# Fitting a nanobody to an acidic helix end and its neighboring loops

An acidic protein surface is awkward to bind, because carboxylates and exposed backbone groups give up their water reluctantly. This site, on a response regulatory domain-containing protein from Pentapetalae, mixes glutamates with nonpolar side chains where helices run into loops.

Target sequence: MASAADQQQKFHVLAVDDSLIDRKLIERLVKAACSGDGVTVTVVDSGTKALRVVEEAEVNLIITDYSMPGMTGYDLLREIKGCSAFKHIPVVVVSSEDVPSRIRSCLSEGAEEFCLKPVRLADVKPHLLNAACKGRPATGLTPAVCGTV

Starting nanobody (VHH): DVQLVESGGGLVHPGGSLRLSCAASGRTSSIVVMGWFRQAPGKDREFVAAIFRLLGDTYYADSVQGRFTISRDNDKNSVYLQMNSLKPEDTAVYYCAARDRPSSSFGAEDFNYWGRGTQVTVSS

A model of the two together, with the target as the first chain:
Amino acid sequence: MASAADQQQKFHVLAVDDSLIDRKLIERLVKAACSGDGVTVTVVDSGTKALRVVEEAEVNLIITDYSMPGMTGYDLLREIKGCSAFKHIPVVVVSSEDVPSRIRSCLSEGAEEFCLKPVRLADVKPHLLNAACKGRPATGLTPAVCGTV
Amino acid sequence: DVQLVESGGGLVHPGGSLRLSCAASGRTSSIVVMGWFRQAPGKDREFVAAIFRLLGDTYYADSVQGRFTISRDNDKNSVYLQMNSLKPEDTAVYYCAARDRPSSSFGAEDFNYWGRGTQVTVSS
């Protein structure tokens, strides 16, 4: 029973943004990039809630806003990459601001990419394929079945 | 890969206190949760308390809530169990446990590293 549930695990995206509108947009883009039952999206409005999710469930990709009250996306990125249990999880940082020092800091701390808002399908879709290659369980959906049509 | 060593067990009178320690060594940076289980003679191993690595959230079995406190020292890769108001029913072998996977449950099957245990005996 446990092994059958493990073999049916879905690709899990964690979207972190204190803006309701942006959380809903990211959720819609991820679902549009992966048709069918291949993806699960969890949305949270803070970095601390994101860490709680990561500790309690398998997460295959994190998409986080940079500017959030309290724990920023940079702080979240550092927490994830500083723990060997979680550092394999790709982290994409999104921001409404094009600040070169922030971009360099996020990339040097191991962010998979830094994207400017507004987030588009083209910004999300490649990371679903990349994350599936890095964090995917031995069985489950392949990147080819997580198409956008 | 991860080794857990408990200490601090012993004999104590009802109403007394005891502090257990568990030191982790090896690949400790992979640990997500550390905690304590106990096993009384003839019974199944039962959850006592746990502490999460990133946020430090703590969880307790109902039978020990308010009497036991779990804490950690990240510099020493150690967790502690402060046991107050001890009762004869708390008599058991106490095991330190850890896991390197996320989960929201605290069954023994969710933990993949175990210490050898330390005896706690509460008797008059």

Residues are numbered sequentially along each chain, not by an antibody scheme. All structures and binding changes here were predicted by computation, and none was observed experimentally.

In the starting model, CDR1 lay against the target's Ser84 and Phe86, CDR2 against the helix from Thr48 to Glu56, and CDR3 along Glu55 to Glu58. Each step modified the best design so far and was judged against it.

## Step 1: Phe52Gly, Ser103Arg and Asp110Tyr

These substitutions were computed to be strongly unfavorable. In CDR2, Phe52 had rested on the target's Glu55 and Glu56, while in CDR3 Ser103 made a main-chain hydrogen bond with Glu55 and Asp110 had no stable contact. The variant could not be placed reliably, so the cause remained unclear.

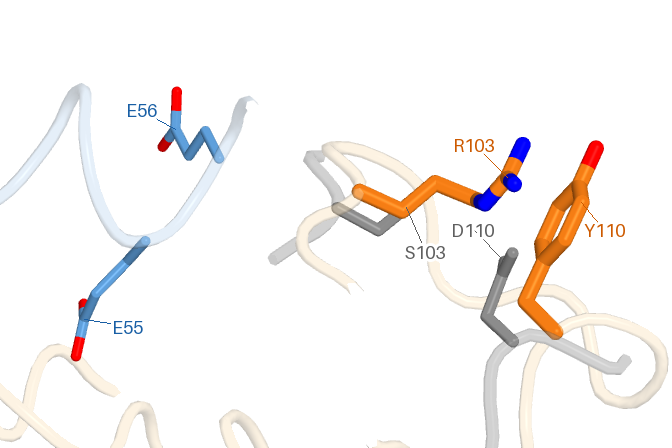
Ser103Arg and Asp110Tyr are shown with the target's Glu55 and Glu56, with old side chains gray, new ones orange and target residues blue. Throughout, dashed lines are the polar contacts of just the one model drawn; the text follows the consensus of the predictions, so the two can differ.

## Step 2: Val32Ala, Phe52Arg and Leu54Ser

Predicted affinity fell steeply, and the binding mode became uncertain. Val32 in CDR1 had touched the target's Glu55 and Phe86, and Leu54 in CDR2 had covered Glu55, Cys83 and Phe86. Shrinking both while replacing the Phe52 ring may have removed too much nonpolar surface.

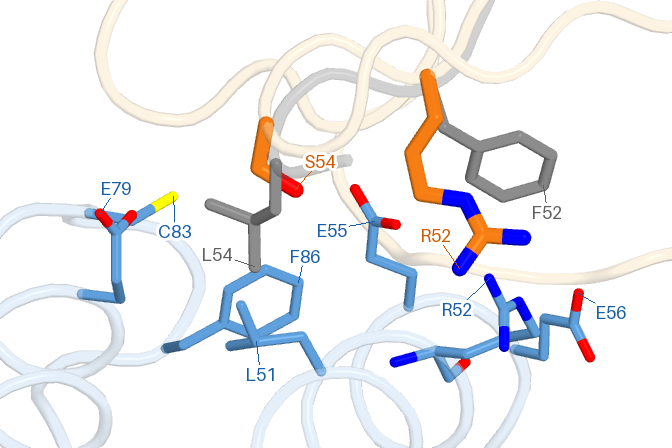
Leu54Ser and Phe52Arg, overlaid on the earlier pose, are shown with target residues including Glu55, Glu56 and Phe86.

## Step 3: Ser30His and Phe52Arg

This pair was predicted to stabilize the complex and became the best design so far. The binder's new Arg52 lay against the target's Glu55 and hydrogen-bonded to its backbone, plausibly suiting the acidic surroundings. In CDR1, His30 only grazed Ser84 and Ala85, losing the serine's backbone hydrogen bond to Ser84, and Val32 left Glu55. Neither substitution could be credited alone.

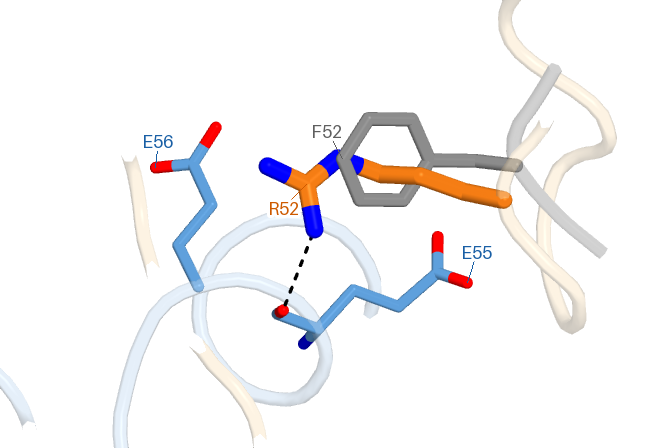
Phe52Arg is shown beside the target's Glu55 and Glu56.

## Step 4: Leu54Asn and Leu55Met

The variant was far inferior by the score, with no dependable pose. These CDR2 leucines had covered the target's Cys83 and Phe86 (Leu54) and Thr48, Leu51 and Arg52 (Leu55), and both bonded to Glu55 through their backbones. A polar amide probably suited the first patch poorly, although methionine may have contributed.

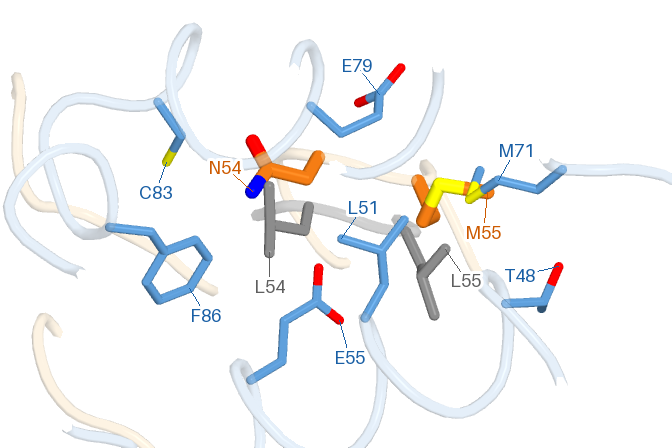
Leu54Asn and Leu55Met are shown with target residues including Thr48, Leu51, Cys83 and Phe86.

## Step 5: Leu54Val and Ser103Asn

These changes were predicted to be very harmful. Val54 kept the backbone bond to the target's Glu55 and contact with Phe86, and gained Leu51, but no longer reached Cys83. Asn103, like the serine before it, only skimmed the glutamates, while Ser29 in CDR1 lost a backbone bond to Ser84. Nonpolar character at position 54 may not suffice without leucine's shape.

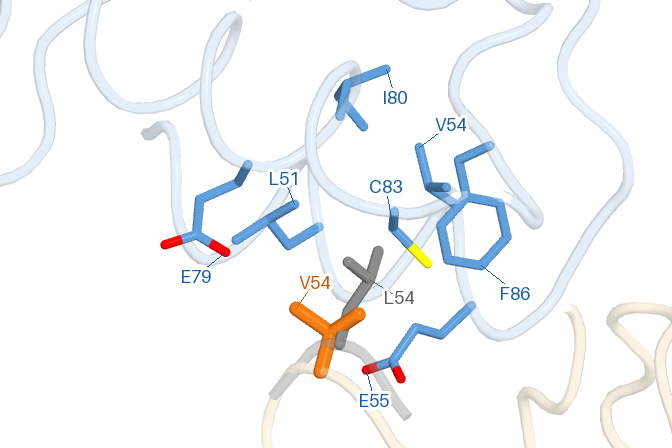
Leu54Val is shown with target residues including Leu51, Glu55, Cys83 and Phe86.

## Step 6: Leu54Val and Ser104Gly

The pair was computed to be highly unfavorable, and its position on the target was unresolved. Ser104 in CDR3 had made a main-chain bond with the target's Glu56. Glycine might have loosened that loop, but the shortened side chain at position 54 was the feature shared with the previous step.

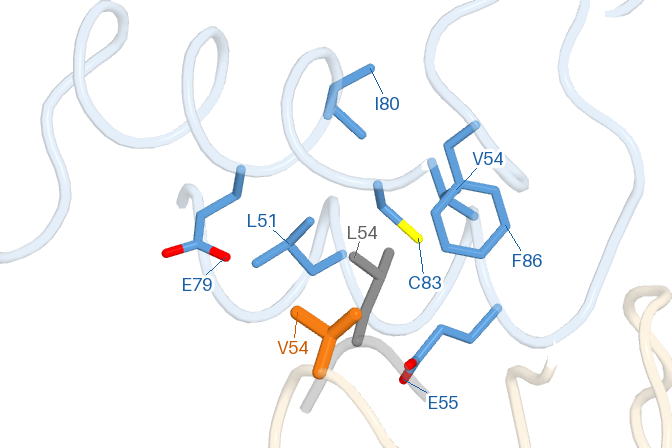
Leu54Val is shown against the target surface around Val54, Cys83 and Phe86.

## Step 7: Leu54Ala and Arg101Lys

Predicted affinity dropped sharply, and no trustworthy pose emerged. Arg101 in CDR3 had merely brushed the target's Glu58, and lysine preserved its charge. The likelier cause was alanine, whose single methyl could not cover Cys83 and Phe86 as leucine had.

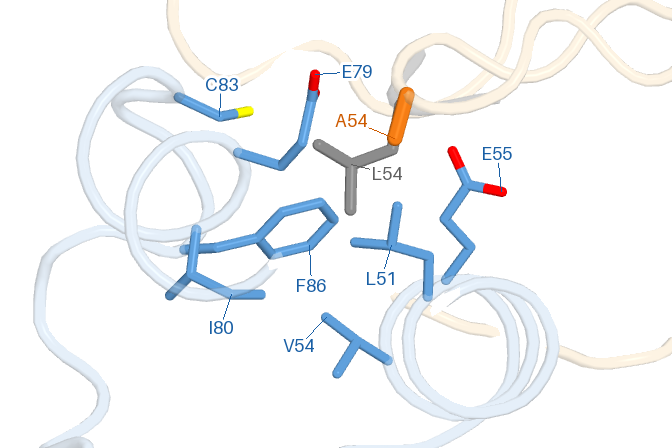
Leu54Ala is shown with target residues including Glu55, Cys83 and Phe86.

## Step 8: His30Trp and Arg101Lys

The combination was superior by the score and was carried forward. Trp30 settled against the target's Ser84 and Ala85, which histidine had scarcely reached, while Lys101 made no lasting contact. The broad indole was thus the more plausible contributor. Ser103 also regained its main-chain bond with Glu55, although Leu54 lost Cys83, so that contact alone could not explain the earlier losses.

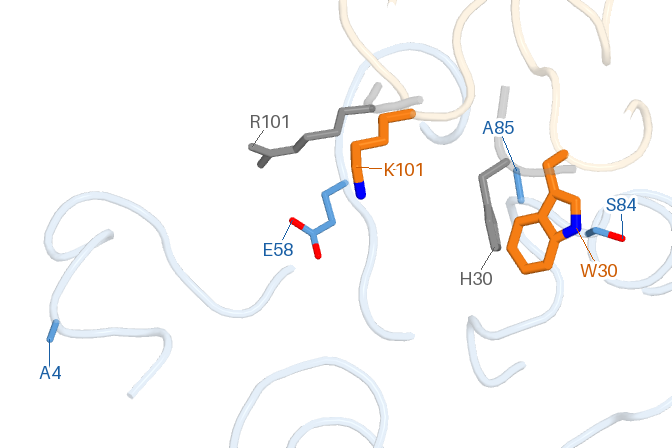
His30Trp and Arg101Lys are shown with the target's Ala4, Glu58, Ser84 and Ala85.

## Step 9: Lys101Arg and Gly107Glu

Predicted affinity was essentially unchanged, and neither substitution was kept. Arg101 recovered its glancing contact with the target's Glu58, Pro102 rested on that residue too, and Leu54 returned to Cys83. Position 107 in CDR3 stayed clear of the target, which probably explained why an added acid was tolerated.

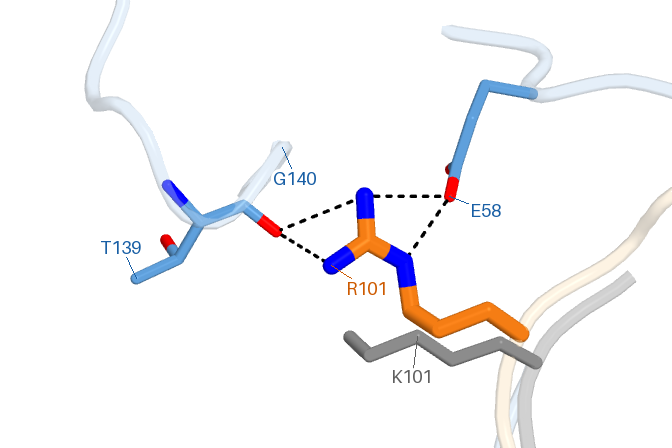
Lys101Arg is shown with the target's Glu58, Thr139 and Gly140.

## Step 10: Ser29Asn, Val33Ala and Lys101Arg

Together these were predicted to be helpful, giving a new best design so far. Asn29 kept serine's hydrogen bonds with the target's Ser84, and its larger side chain added close contact there. Position 33, also in CDR1, had no regular target contact before or after. Arg101 again brushed Glu58, as it had in step 9 without benefit, so the CDR1 changes seemed the likelier source.

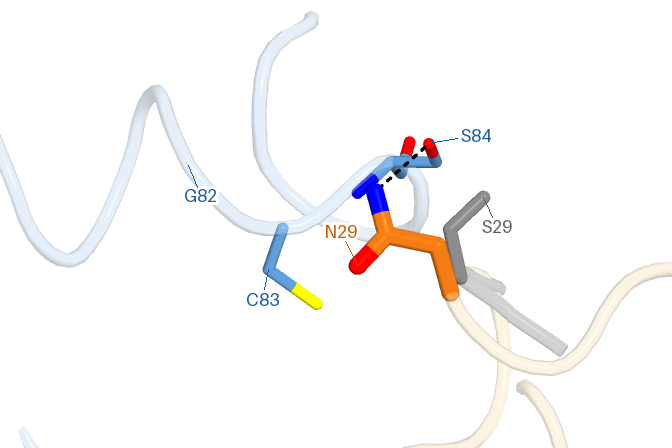
Ser29Asn is shown with the target's Gly82, Cys83 and Ser84.

## Step 11: Asn29Asp and Gly107Glu

This pair was predicted to be harmless but offered no gain, so it was not retained. Asp29 lost the main-chain pairing with the target's Ser84, yet still lay against it and made a hydrogen bond. Glu107 remained uninvolved. The target's loop apparently accepted a carboxylate as readily as an amide.

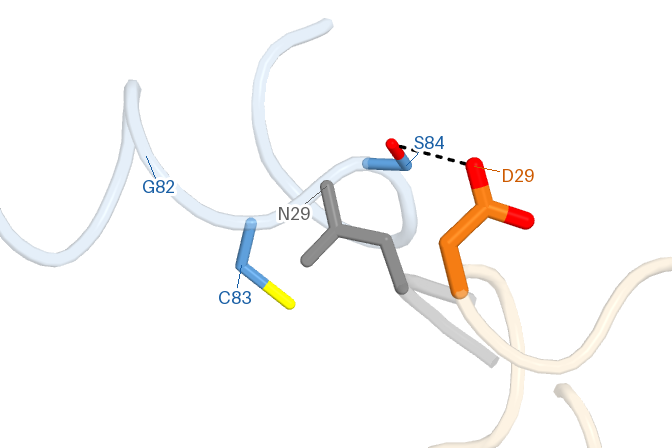
Asn29Asp is shown with the target's Gly82, Cys83 and Ser84.

## Step 12: Asp100Lys and Ser104Val

These CDR3 substitutions were predicted to destabilize the complex. Val104 kept the main-chain bond with the target's Glu56 and added packing, while Lys100 lost aspartate's faint contact with Ala85. CDR1 also rearranged: Asn29 shifted its main-chain pairing from Ser84 to Ala85, and Trp30 came off Ser84. That disturbance may have outweighed the added packing.

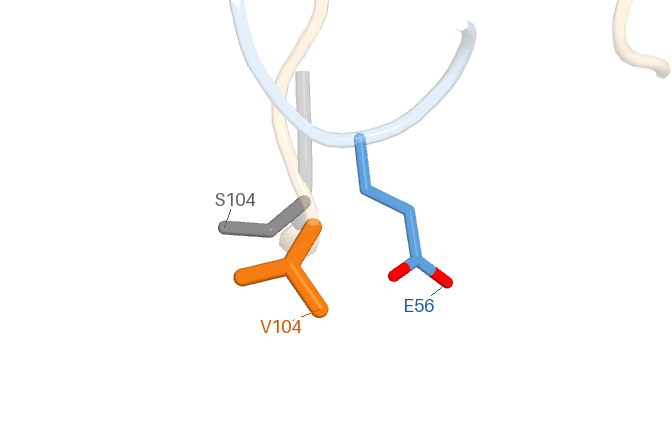
Ser104Val is shown beside the target's Glu56.

## Step 13: Ser103Gly and Ser104Pro

The variant was level by the score and was set aside. Gly103 preserved the main-chain bond with the target's Glu55, which needs no side chain. Pro104, lacking an amide hydrogen, lost the bond with Glu56, and Pro102 also left that residue. The binder's Asp57 drew near the like-charged Glu55. The contacts did not explain why these changes cost so little.

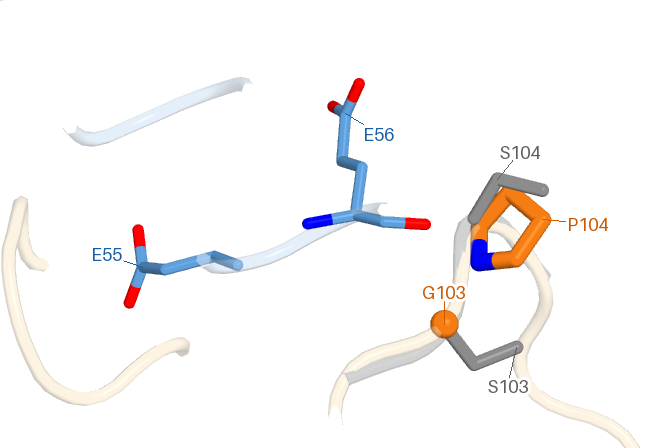
Ser103Gly and Ser104Pro are shown with the target's Glu55 and Glu56.

## Step 14: Arg52Gln, Arg101Tyr and Pro102His

Predicted affinity fell heavily, leaving no credible pose. The binder gave up two positive charges near the target's Glu55 and Glu58, along with the CDR3 proline that had fitted along Glu55 to Glu58. Lost charge complementarity or a poor fit of the bulkier histidine could have been responsible.

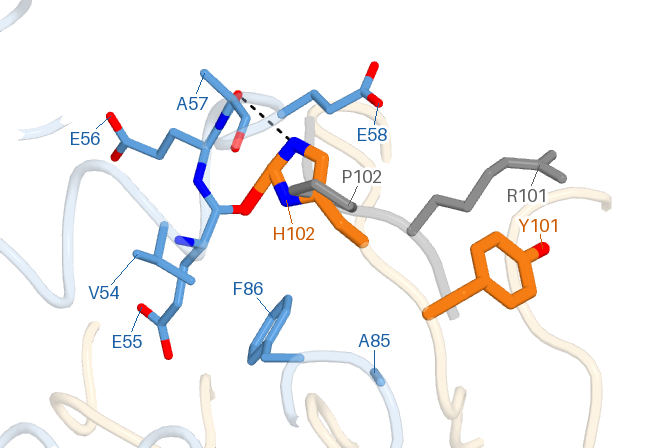
Pro102His and Arg101Tyr are shown with target residues including Glu55 to Glu58 and Phe86.

## Step 15: Asp57Asn and Asp100Arg

Replacing these aspartates was computed to be severely unfavorable. Asp57 in CDR2 had formed a salt bridge with the target's Arg52, whereas neutral Asn57 made no stable contact. Arg100 found no partner, and CDR1 rearranged just as in step 12. That repetition suggested that a cation at position 100 disturbed CDR1, with the broken salt bridge perhaps adding to the cost.

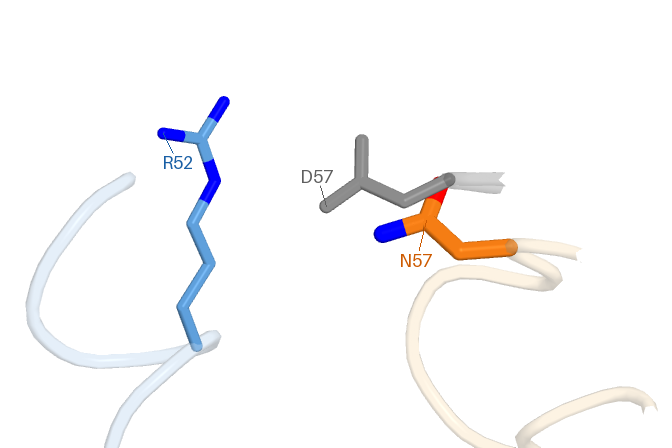
Asp57Asn is shown beside the target's Arg52.

## Step 16: Trp30Phe and Pro102Val

These substitutions were computed to be neutral and were not adopted. Phe30 kept the target's Ser84 but lost Ala85, while Val102 retained proline's contacts and added Phe86. Asn29 and Ser103 lost main-chain bonds, but Leu54 regained Cys83 and Leu55 a bond to Glu55. Gains and losses may have cancelled.

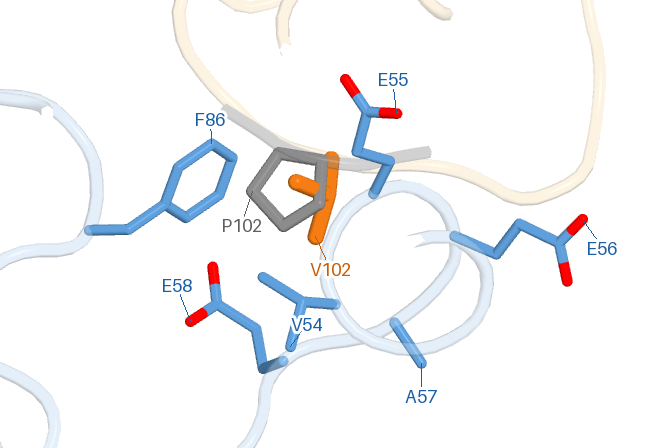
Pro102Val is shown with the target's Val54 to Glu58 and Phe86.

## Step 17: Pro102Thr and Ser104Thr

The two threonines were predicted to destabilize the complex greatly. Thr102 touched the target's Glu55 and Phe86 but lost Glu56, Ala57 and Glu58. Thr104 leaned on Glu56 without the main-chain bond, and Ser103 lost its bond with Glu55. Since similarly shaped valine had been tolerated at position 102, either polarity there or branching at 104 may have unseated CDR3.

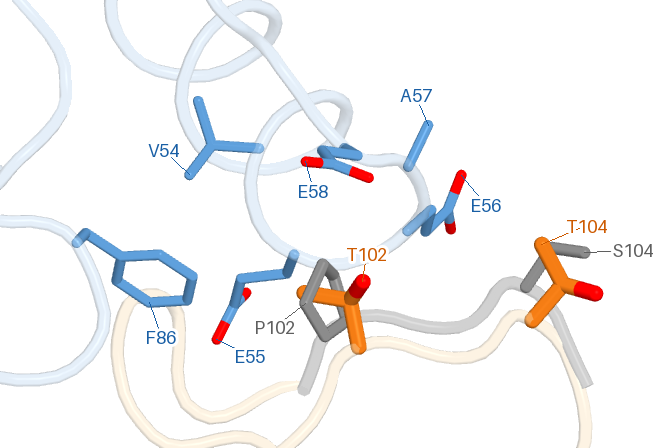
Pro102Thr and Ser104Thr are shown with the target's Val54 to Glu58 and Phe86.

## Step 18: Asn29Asp, Arg52Phe and Gly107Glu

Predicted affinity held steady, and the variant was not kept. Asp29 and Glu107 behaved as in step 11. Phe52 still lay on the target's Glu55 but lacked arginine's hydrogen bond, while Val32 regained Glu55 and Leu54 regained Cys83. Because only position 52 differed from step 11, arginine and phenylalanine appeared roughly interchangeable in this background.

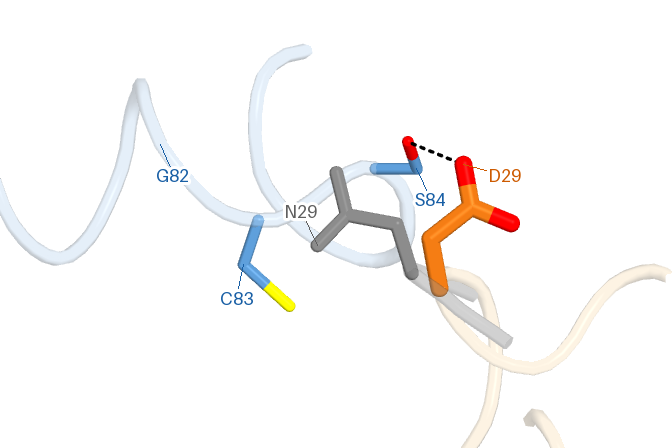
Asn29Asp is shown next to the target's Gly82, Cys83 and Ser84.

## The resulting design

The overall best came from step 10, differing from the start by Ser29Asn, Ser30Trp, Val33Ala and Phe52Arg. It was far superior to the start by the score, and its interface was modelled with confidence.

Final sequence: DVQLVESGGGLVHPGGSLRLSCAASGRTNWIVAMGWFRQAPGKDREFVAAIRRLLGDTYYADSVQGRFTISRDNDKNSVYLQMNSLKPEDTAVYYCAARDRPSSSFGAEDFNYWGRGTQVTVSS

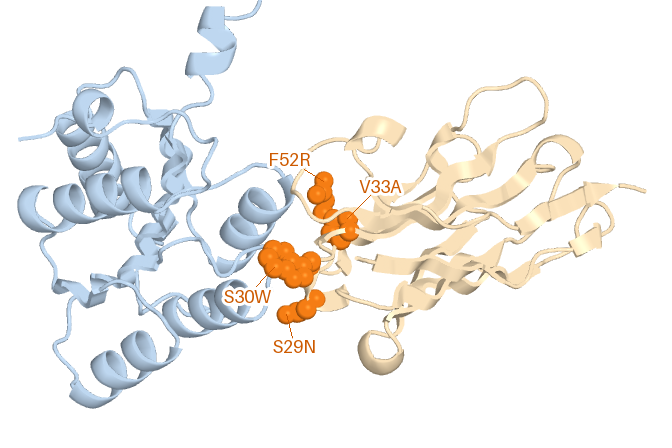
The final complex is shown with the target pale blue, the binder pale orange and side chains that differ from the start as orange spheres.

## What this target wants from a binder

The predictions favored gripping the target's Glu55 and Glu56 through backbone hydrogen bonds from CDR2 and CDR3, flanked by close packing. On the binder, they favored leucine at 54 against Glu55 and Phe86, leucine at 55 along the helix, aspartate at 57 opposite the target's Arg52, and arginine or phenylalanine at 52. Position 102 suited compact, nonpolar proline or valine. Against the target's Ser84, they favored asparagine or aspartate at 29 and a large aromatic ring at 30.

They disfavored smaller or polar residues at 54, a cation at 100, neutralizing Asp57, and threonines at 102 and 104 together, although each of these was tried only alongside another substitution. Despite the site's acidity, the predictions gave no general reward for adding positive charge.